Researcher: The target is a Peptidase C39 family protein from Prevotellaceae.
Target sequence: MRITEIIKKVWERLRRFPCYIQSDMMDSRPAALASMASYYGKRYSLSELRELCSPPGNGVSMQRIEDAARKIGFETQSIKTTIARLCRKNPIPCILLWDNARFVVLYDIRKSLLTGQRYFYISDPSCGRMKVNENEFCLYWCNEDGEGIALLMTPSV
Starting binder: MASREEKLRNLEAALELLREYRRRYGRNAPYPSRKARREFRRKYGEGYAYFASYMPYRGRIRRYRPRPYTDEEFERLLERRIEELRR

Here is the predicted structure of the unmutated complex.
Amino acid sequence: MRITEIIKKVWERLRRFPCYIQSDMMDSRPAALASMASYYGKRYSLSELRELCSPPGNGVSMQRIEDAARKIGFETQSIKTTIARLCRKNPIPCILLWDNARFVVLYDIRKSLLTGQRYFYISDPSCGRMKVNENEFCLYWCNEDGEGIALLMTPSV
Amino acid sequence: MASREEKLRNLEAALELLREYRRRYGRNAPYPSRKARREFRRKYGEGYAYFASYMPYRGRIRRYRPRPYTDEEFERLLERRIEELRR
């Protein structure tokens, strides 16, 4: 792939990555899944995804969003890792457990060649797309041990 | 159903958390510290997730998005949703 084509793909991702806003202001799971599915060309209503995310029982567990993702045709893997390892793996797009309570989509990671600083591009169901630096990213994604949780999703075939 | 009743309890917990947060920190309160968020999550369980969607981002992020609701708007939304589930 030529450098100009890479730049165009990055530009399009940053401008046009799906960001479904949660229609139930209080549940980010359906919107995060909708954004991931839309990226892969799959269209689901928020009502459908809400139904899949709400099995009997309670919890904000990663398992419930993983189960819903599998039902709509994705293989999933949850990982707990550091920012450095996340950046090296670069598994974009993926879902992040944000503030240990809700879900957002990480859709790009960029590093400044001049300063070495990293920037993270987030599709947040509560307020839209945003760019955060590494300190801000760590504030919302990392727990006390310096690790956060990401859900990797890929189409099942 | 059990999930309806549990959703109602979680919404009520979120409302209690909102009221405690406003009383403790006043209007336009900052994003809570990591320790405070852990305490809220422990105390209010899944009700915290509703509150977390309301909480403003701090610092430089606010240039991307203002808070989605004022305190009063969020309280009314919680109360409306609770009333809907009790019918």

Modeller: Every structure and every verdict on binding here is a plausible guess from a structure prediction model; none of it is a measurement.

Researcher: Trial 1. Does the binder bind the target better with glutamate in place of Arg37 and tryptophan in place of Tyr50? Arg37, on the binder's second helix, pairs with the target's Asp99 and hydrogen-bonds to the backbone of its Leu139. Tyr50, on the third helix, rests against the target's Met26.

Modeller: No, the prediction is far worse. Neither new residue is placed with confidence, so there are no new contacts to read. Glutamate would put a negative charge near negative Asp99, which probably hurts, but the two mutations can't be separated. The starting design stays the best design so far.

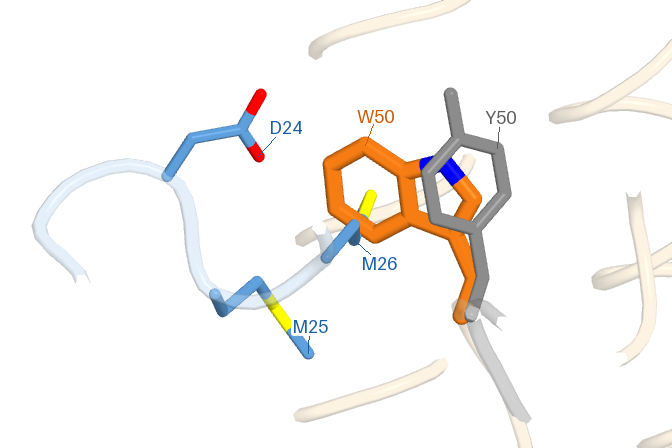
Tryptophan in place of Tyr50, near the target's Asp24, Met25 and Met26, with the old side chain gray, the new one orange, the target's residues blue, and the variant laid onto the earlier design's pose. Each close-up shows one of several predicted models, with close polar atoms joined by dashes; only those that persist from model to model count as bonds in the text.

Researcher: Trial 2. I'm planning to introduce tyrosine in place of Ala52 and phenylalanine in place of Tyr57. What happens to binding? Ala52, on the third helix, only grazes the target's Asp99, Ala101 and Arg102. Tyr57, in the loop that follows, hydrogen-bonds to the target's Trp98 and Asp124 and also touches Cys127, Met130 and Tyr140.

Modeller: Binding is predicted to decrease, by a large margin. The model loses confidence in where both residues go. Phenylalanine keeps the ring but lacks the hydroxyl, so lost hydrogen bonding may contribute. The bulkier residue at 52 could matter too. Neither mutation is kept.

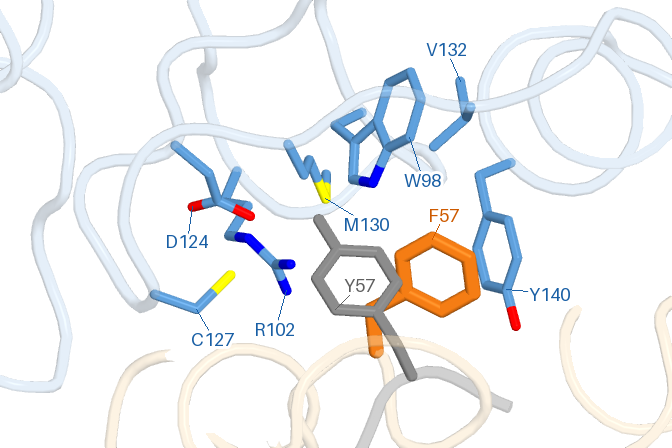
Phenylalanine in place of Tyr57, with the target's Trp98, Arg102, Asp124, Cys127, Met130, Val132 and Tyr140.

Researcher: Trial 3. Suppose someone swapped in proline in place of Arg63, a loop residue with no lasting contact to the target. Would that be an upgrade for binding?

Modeller: No, a downgrade, according to the model. Proline makes no steady contact either. Nearby, the binder's Ile61 loses its contact with the target's Glu136. Proline is rigid, so it may have shifted the loop, though the contacts don't settle that. The starting design remains the one to beat.

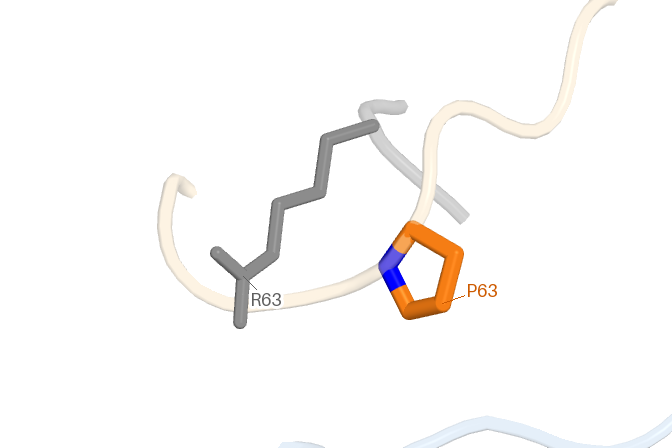
Proline in place of Arg63, with no target residue close enough to be drawn.

Researcher: Trial 4. Is binding better after glutamine in place of Glu6, aspartate in place of Tyr57 and isoleucine in place of Leu78, or not? Glu6, on the first helix, lies loosely near the target's Asn58. Tyr57 has the contacts described in trial 2, and Leu78, on the fourth helix, sits against Met26.

Modeller: Not. It's predicted to be much worse, and none of the three new residues gets a dependable position. Aspartate is small and negative, a poor stand-in for an aromatic residue that reaches the target's Asp124. That is a likely contributor, not a proven one, since three mutations came together. All are dropped.

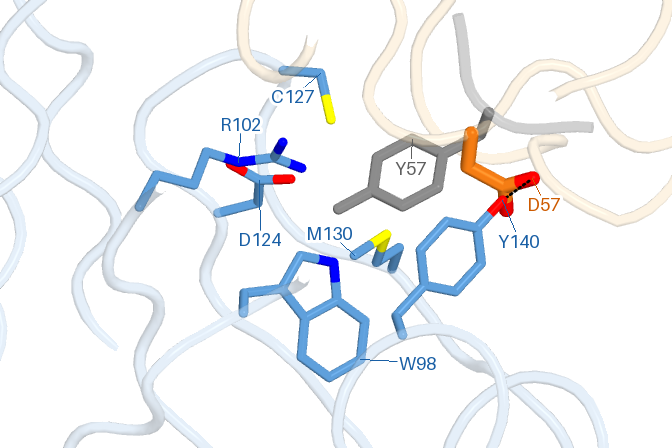
Aspartate in place of Tyr57, with the target's Trp98, Arg102, Asp124, Cys127, Met130 and Tyr140.

Researcher: Trial 5. Does the variant with glutamate in place of Tyr64 hold on to the target more tightly? Tyr64 is a loop residue that hydrogen-bonds to the backbone of the target's Lys131.

Modeller: Seemingly yes, in the model's view. Glu64 forms a salt bridge with the target's Arg129 and hydrogen-bonds to that residue's backbone. Opposite charges meeting probably explain much of the gain, and this mutation was made alone. Elsewhere, the binder's Glu6 now pairs with the target's Arg64. Glu64 is carried forward in the best design so far.

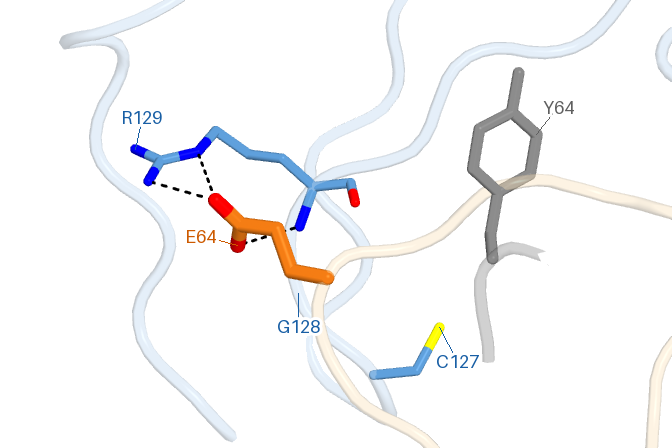
Glutamate in place of Tyr64, with the target's Cys127, Gly128 and Arg129, and the old binder laid onto the new pose.

Researcher: Trial 6. Does the binder bind the target better with arginine in place of Glu6 and histidine in place of Arg58? Glu6 now has its salt bridge with the target's Arg64. Arg58, in the loop, lies against Leu139 and uses its own backbone to hydrogen-bond to Tyr140.

Modeller: No, worse, by the model's estimate. Arg6 finds no steady partner, and His58 makes only slight contact with Tyr140. Putting a positive charge where a negative one faced the target's Arg64 is a plausible cause, but histidine may share the blame. Neither goes forward.

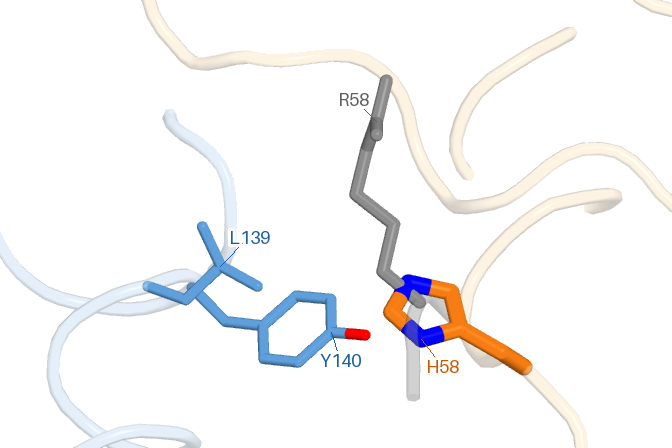
Histidine in place of Arg58, with the target's Leu139 and Tyr140.

Researcher: Trial 7. I'm planning to introduce glutamine in place of Ala52 and lysine in place of Tyr57. What happens to binding? Ala52 still only grazes Asp99 and Arg102. Tyr57 hydrogen-bonds to the target's Trp98, Arg102 and Asp124, and touches Met130 and Tyr140.

Modeller: Binding is expected to decrease sharply. Both new side chains lack a trustworthy placement. Lysine could suit Asp124 by charge, but it has no aromatic ring and would sit near positive Arg102. That may be the problem, though glutamine changed at the same time. The best design so far keeps Ala52 and Tyr57.

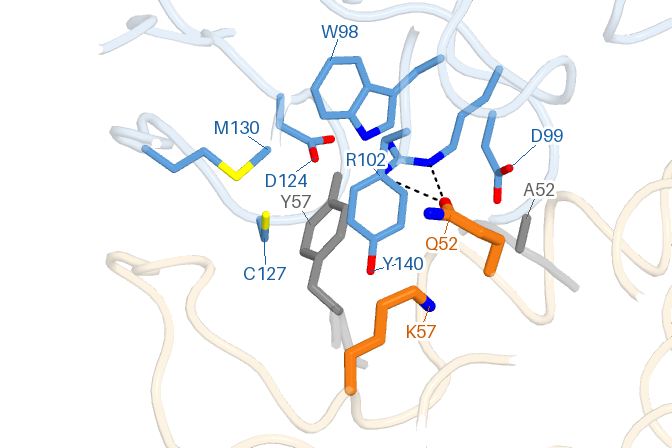
Lysine in place of Tyr57 and glutamine in place of Ala52, with the target's Trp98, Asp99, Arg102, Asp124, Cys127, Met130 and Tyr140.

Researcher: Trial 8. Suppose someone swapped in alanine in place of Leu11, on the first helix. In the best design so far, Leu11 has no steady contact with the target. Would that be an upgrade for binding?

Modeller: No, a predicted downgrade. Ala11 doesn't touch the target steadily either, but the binder's Leu77 loses its contact with Met26. Alanine is smaller, so the helices may be less well supported there. That is an inference, and Leu11 stays.

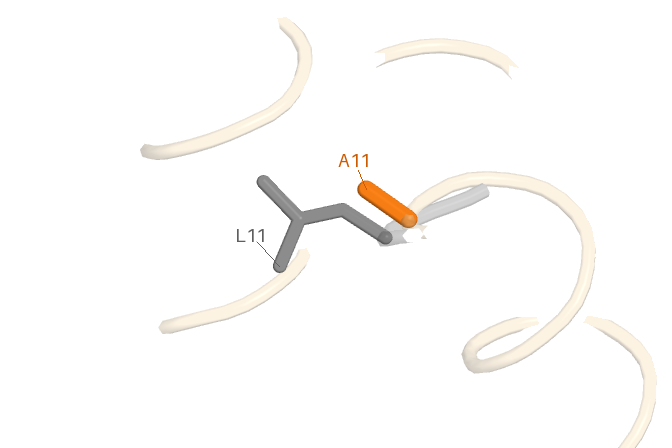
Alanine in place of Leu11, with no target residue close enough to be drawn.

Researcher: Trial 9. Is binding better after arginine in place of both Tyr48 and Tyr50, or not? Both are on the third helix. Tyr48 hydrogen-bonds to the target's Asp99 and lies against Ala101, while Tyr50 covers Met26.

Modeller: Not. It's far worse in the prediction, with neither arginine confidently positioned. A positive charge might seem welcome beside Asp99, yet it doesn't rescue the pair. Losing two aromatic surfaces probably costs more, though this trial can't say which matters most. Both tyrosines remain.

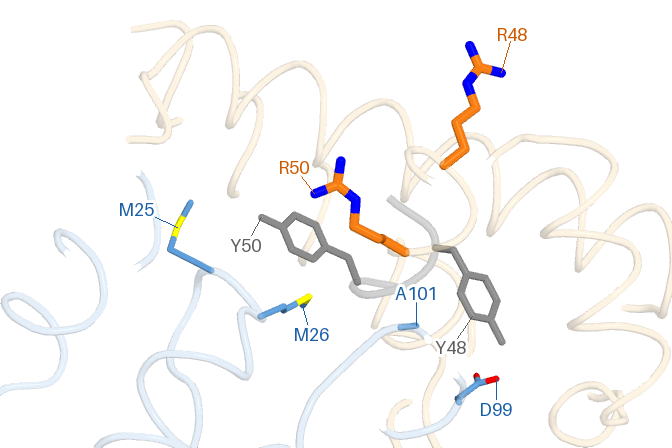
Arginine in place of Tyr50 and Tyr48, with the target's Met25, Met26, Asp99 and Ala101, and the variant laid onto the earlier design's pose.

Researcher: Trial 10. Does the variant with threonine in place of Ser53 hold on to the target more tightly? Ser53, on the third helix, hydrogen-bonds to the target's Gln22.

Modeller: Seemingly not; its grip is predicted to loosen. Thr53 hydrogen-bonds to the backbone of Met25 instead. Meanwhile the Glu6 salt bridge, Ala49's contact with Ala101 and Arg58's hydrogen bond to Tyr140 all disappear. Threonine's extra bulk may disturb the fit. Serine stays.

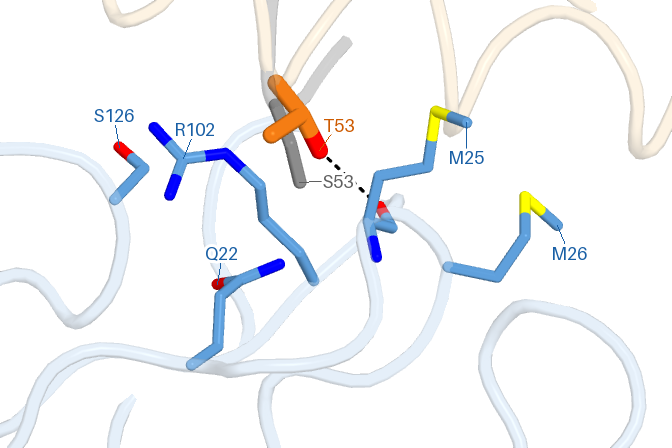
Threonine in place of Ser53, with the target's Gln22, Met25, Met26, Arg102 and Ser126.

Researcher: Trial 11. Does the binder bind the target better with lysine in place of Tyr48 as the only mutation? Tyr48 still has its hydrogen bond to Asp99 and its contact with Ala101.

Modeller: No, far worse, the model suggests. Lys48 has no reliable position. This trial isolates the site: a positive charge near Asp99 doesn't make up for the lost tyrosine, perhaps because the ring also covers Ala101. Tyr48 is retained.

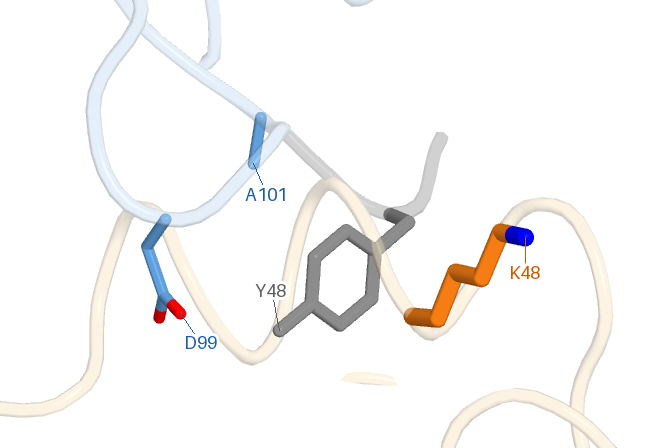
Lysine in place of Tyr48, with the target's Asp99 and Ala101.

Researcher: Trial 12. I'm planning to introduce asparagine in place of Ala2, isoleucine in place of Arg37 and methionine in place of Leu77. What happens to binding? Ala2, on the first helix, touches the target's Pro56. Arg37 has its salt bridge with Asp99 and its hydrogen bond to the backbone of Leu139, and Leu77, on the fourth helix, touches Met26.

Modeller: Binding is predicted to decrease greatly. Asn2 loses the target, Ile37 just brushes Asp99, and Met77 moves to Met25. Isoleucine has no charge to pair with Asp99, which is probably costly, but the mutations came as a trio. All three are left out.

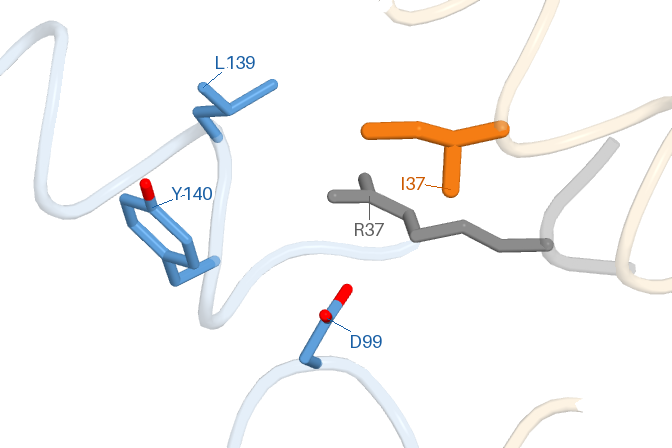
Isoleucine in place of Arg37, with the target's Asp99, Leu139 and Tyr140.

Researcher: Trial 13. Suppose someone swapped in asparagine in place of Glu46, leucine in place of Tyr50 and histidine in place of Ile61. Would that be an upgrade for binding? Glu46, on the third helix, is loosely near Gly59 and Ser61 of the target. Tyr50 covers Met26, and Ile61, in the loop, touches Met130, Val132 and Glu136.

Modeller: No, a steep downgrade by prediction. None of the new residues is placed convincingly. Histidine is more polar than isoleucine and may suit Met130 and Val132 less well, but the loss can't be assigned to one mutation. The best design so far is unchanged.

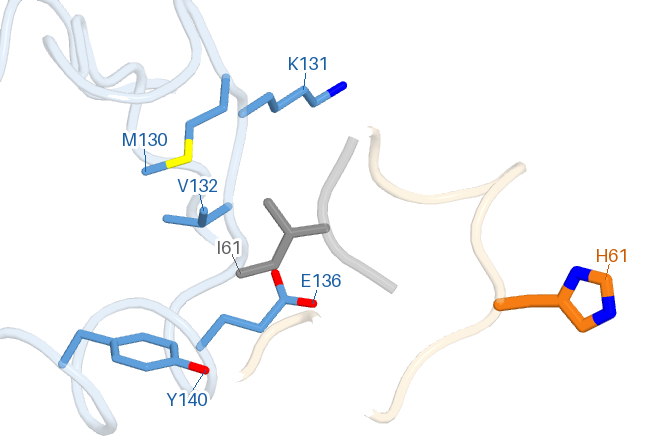
Histidine in place of Ile61, with the target's Met130, Lys131, Val132, Glu136 and Tyr140, and the variant laid onto the earlier design's pose.

Researcher: Trial 14. Is binding better after proline in place of both Ser33 and Arg63 and glutamate in place of Arg76, or not? Ser33, in a loop, and Arg76, on the fourth helix, have no steady contact with the target. Arg63 now touches Cys127.

Modeller: Better, yes, as predicted. Pro63 touches both Cys127 and Met130, and the binder's Tyr54 gains contact with Met25. Yet the Glu6 salt bridge and Ser53's hydrogen bond to Gln22 are lost, so the contacts don't fully explain the gain. Proline at 63 looked worse alone in trial 3, before Glu64 was present, so no single mutation earns the credit. All three join Glu64.

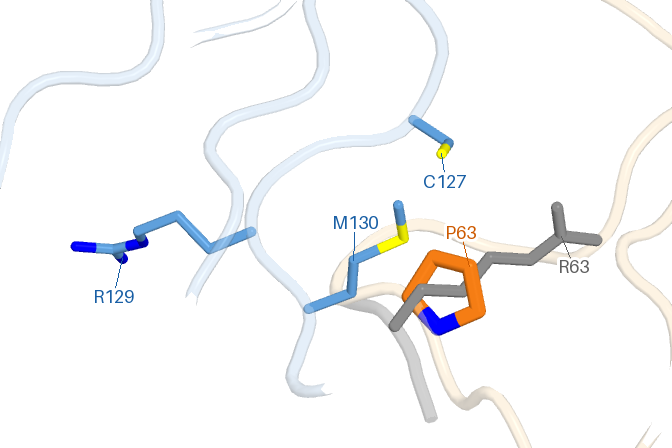
Proline in place of Arg63, with the target's Cys127, Arg129 and Met130.

Researcher: Trial 15. Does the variant with tryptophan in place of Ile61 hold on to the target more tightly? Ile61 still touches Met130, Val132 and Glu136.

Modeller: Seemingly not; its grip is predicted to loosen badly. Trp61 has no steady contact with the target. Tyr57 also loses its hydrogen bond to Arg102, and Glu64 loses a backbone-to-backbone one with Arg129. Tryptophan is probably too large here. Ile61 stays.

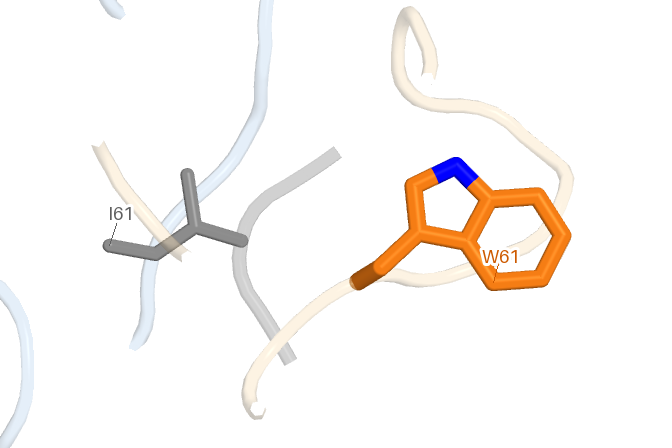
Tryptophan in place of Ile61, with the old binder laid onto the new pose and no target residue close enough to be drawn.

Researcher: Trial 16. Does the binder bind the target better with tryptophan in place of Arg34, methionine in place of Tyr57 and aspartate in place of Arg62? Arg34, on the second helix, touches Leu139 and hydrogen-bonds to the backbone of Cys142 and Asn143. Tyr57 keeps its hydrogen bonds to Trp98, Arg102 and Asp124, and Arg62 lies loosely by Arg129 and Met130.

Modeller: No, much worse, on the model's reading. All three replacements lack a confident placement. Methionine is greasy but can't replace tyrosine's hydrogen bonds, a likely part of the loss. The other two mutations may add to it. None is adopted.

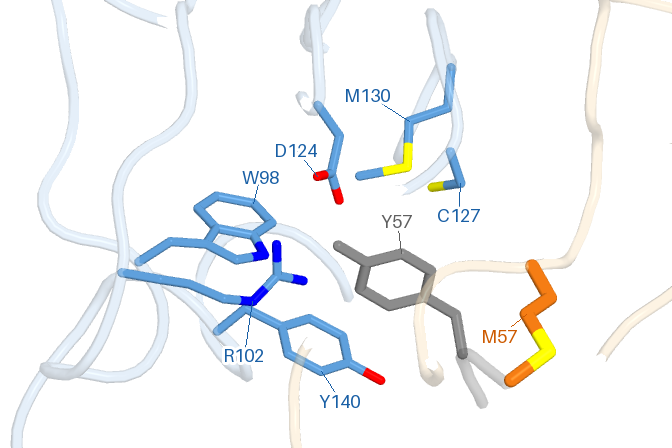
Methionine in place of Tyr57, with the target's Trp98, Arg102, Asp124, Cys127, Met130 and Tyr140, and the variant laid onto the earlier design's pose.

Researcher: Trial 17. I'm planning to introduce phenylalanine in place of Leu18 and leucine in place of Phe40. What happens to binding? They sit on the first and second helices, and neither touches the target steadily.

Modeller: Binding is predicted to increase. The new residues don't touch the target either, but Tyr54 now hydrogen-bonds to Gln22 and to the backbone of Ser23 and Met26. Arg41 loses its contact with Asn100. The mutations may act through the binder's own packing, though the contacts don't show how. Both are carried forward.

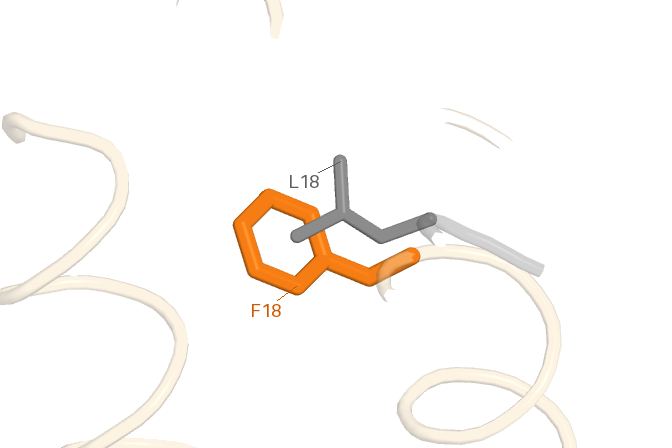
Phenylalanine in place of Leu18, with no target residue close enough to be drawn.

Researcher: Trial 18. Suppose someone swapped in phenylalanine in place of Tyr69, a loop residue that hydrogen-bonds to the backbone of the target's Ser23 and Asp24. Would that be an upgrade for binding?

Modeller: No, a downgrade, the model predicts. Phe69 touches Met25 but can't make those hydrogen bonds, having no hydroxyl. Tyr54's bonds to Gln22 and the Met26 backbone go too, as does the salt bridge between the binder's Arg80 and Asp24. Tyr69 is kept.

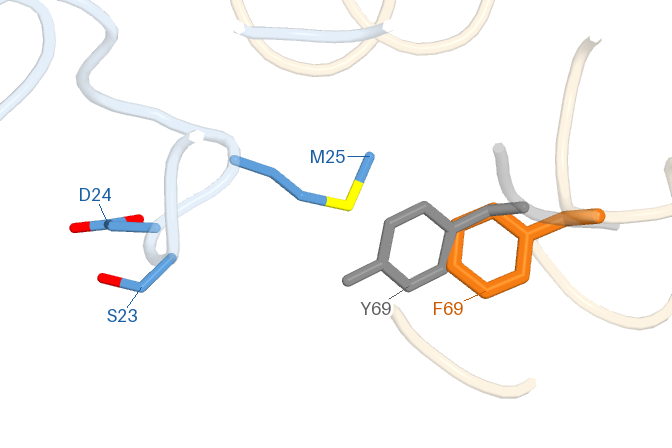
Phenylalanine in place of Tyr69, with the target's Ser23, Asp24 and Met25.

Researcher: Which design finishes as the best?

Modeller: The one from trial 17, predicted to be far better than the start. It carries Phe18, Pro33, Leu40, Pro63, Glu64 and Glu76.
Final design: MASREEKLRNLEAALELFREYRRRYGRNAPYPPRKARRELRRKYGEGYAYFASYMPYRGRIRPERPRPYTDEEFEELLERRIEELRR

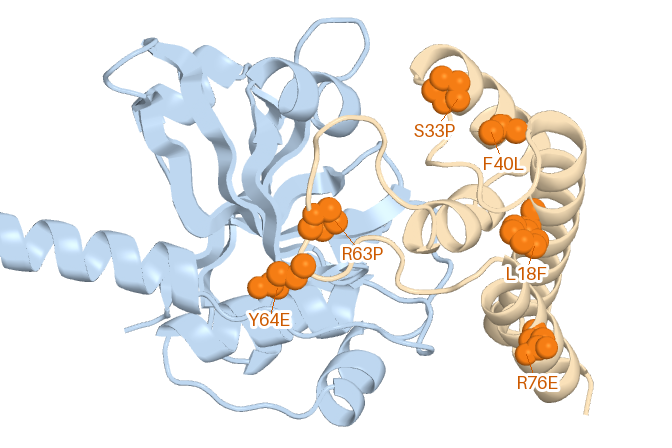
The whole final complex, with the target pale blue, the binder pale orange, and the side chains that differ from the start as orange spheres.

Researcher: What does this target want from a binder?

Modeller: The predictions favor tyrosine at 48, against Asp99 and Ala101; lysine alone there is costly. They also favor tyrosine at 57, among Trp98, Arg102, Asp124, Met130 and Tyr140. Phenylalanine, aspartate, lysine and methionine all fare badly there, though always alongside other mutations. Tyr50 over Met26 and Arg37 beside Asp99 look important with the same caveat.

At 61, a mid-sized greasy residue suits Met130 and Val132, and tryptophan alone is a clear loss. At 64, glutamate answers the target's Arg129, the one gain traced to a single mutation. At 69, tyrosine's hydroxyl seems worth keeping near Ser23 and Asp24. Leu11 and Ser53 also do better left alone.

What to avoid is trading these tyrosines for charged or purely greasy residues, or setting a negative charge near Asp99. Proline at 63 depends on its surroundings or its partners. The gains from mutations away from the target are real only as predictions, and their cause remains open.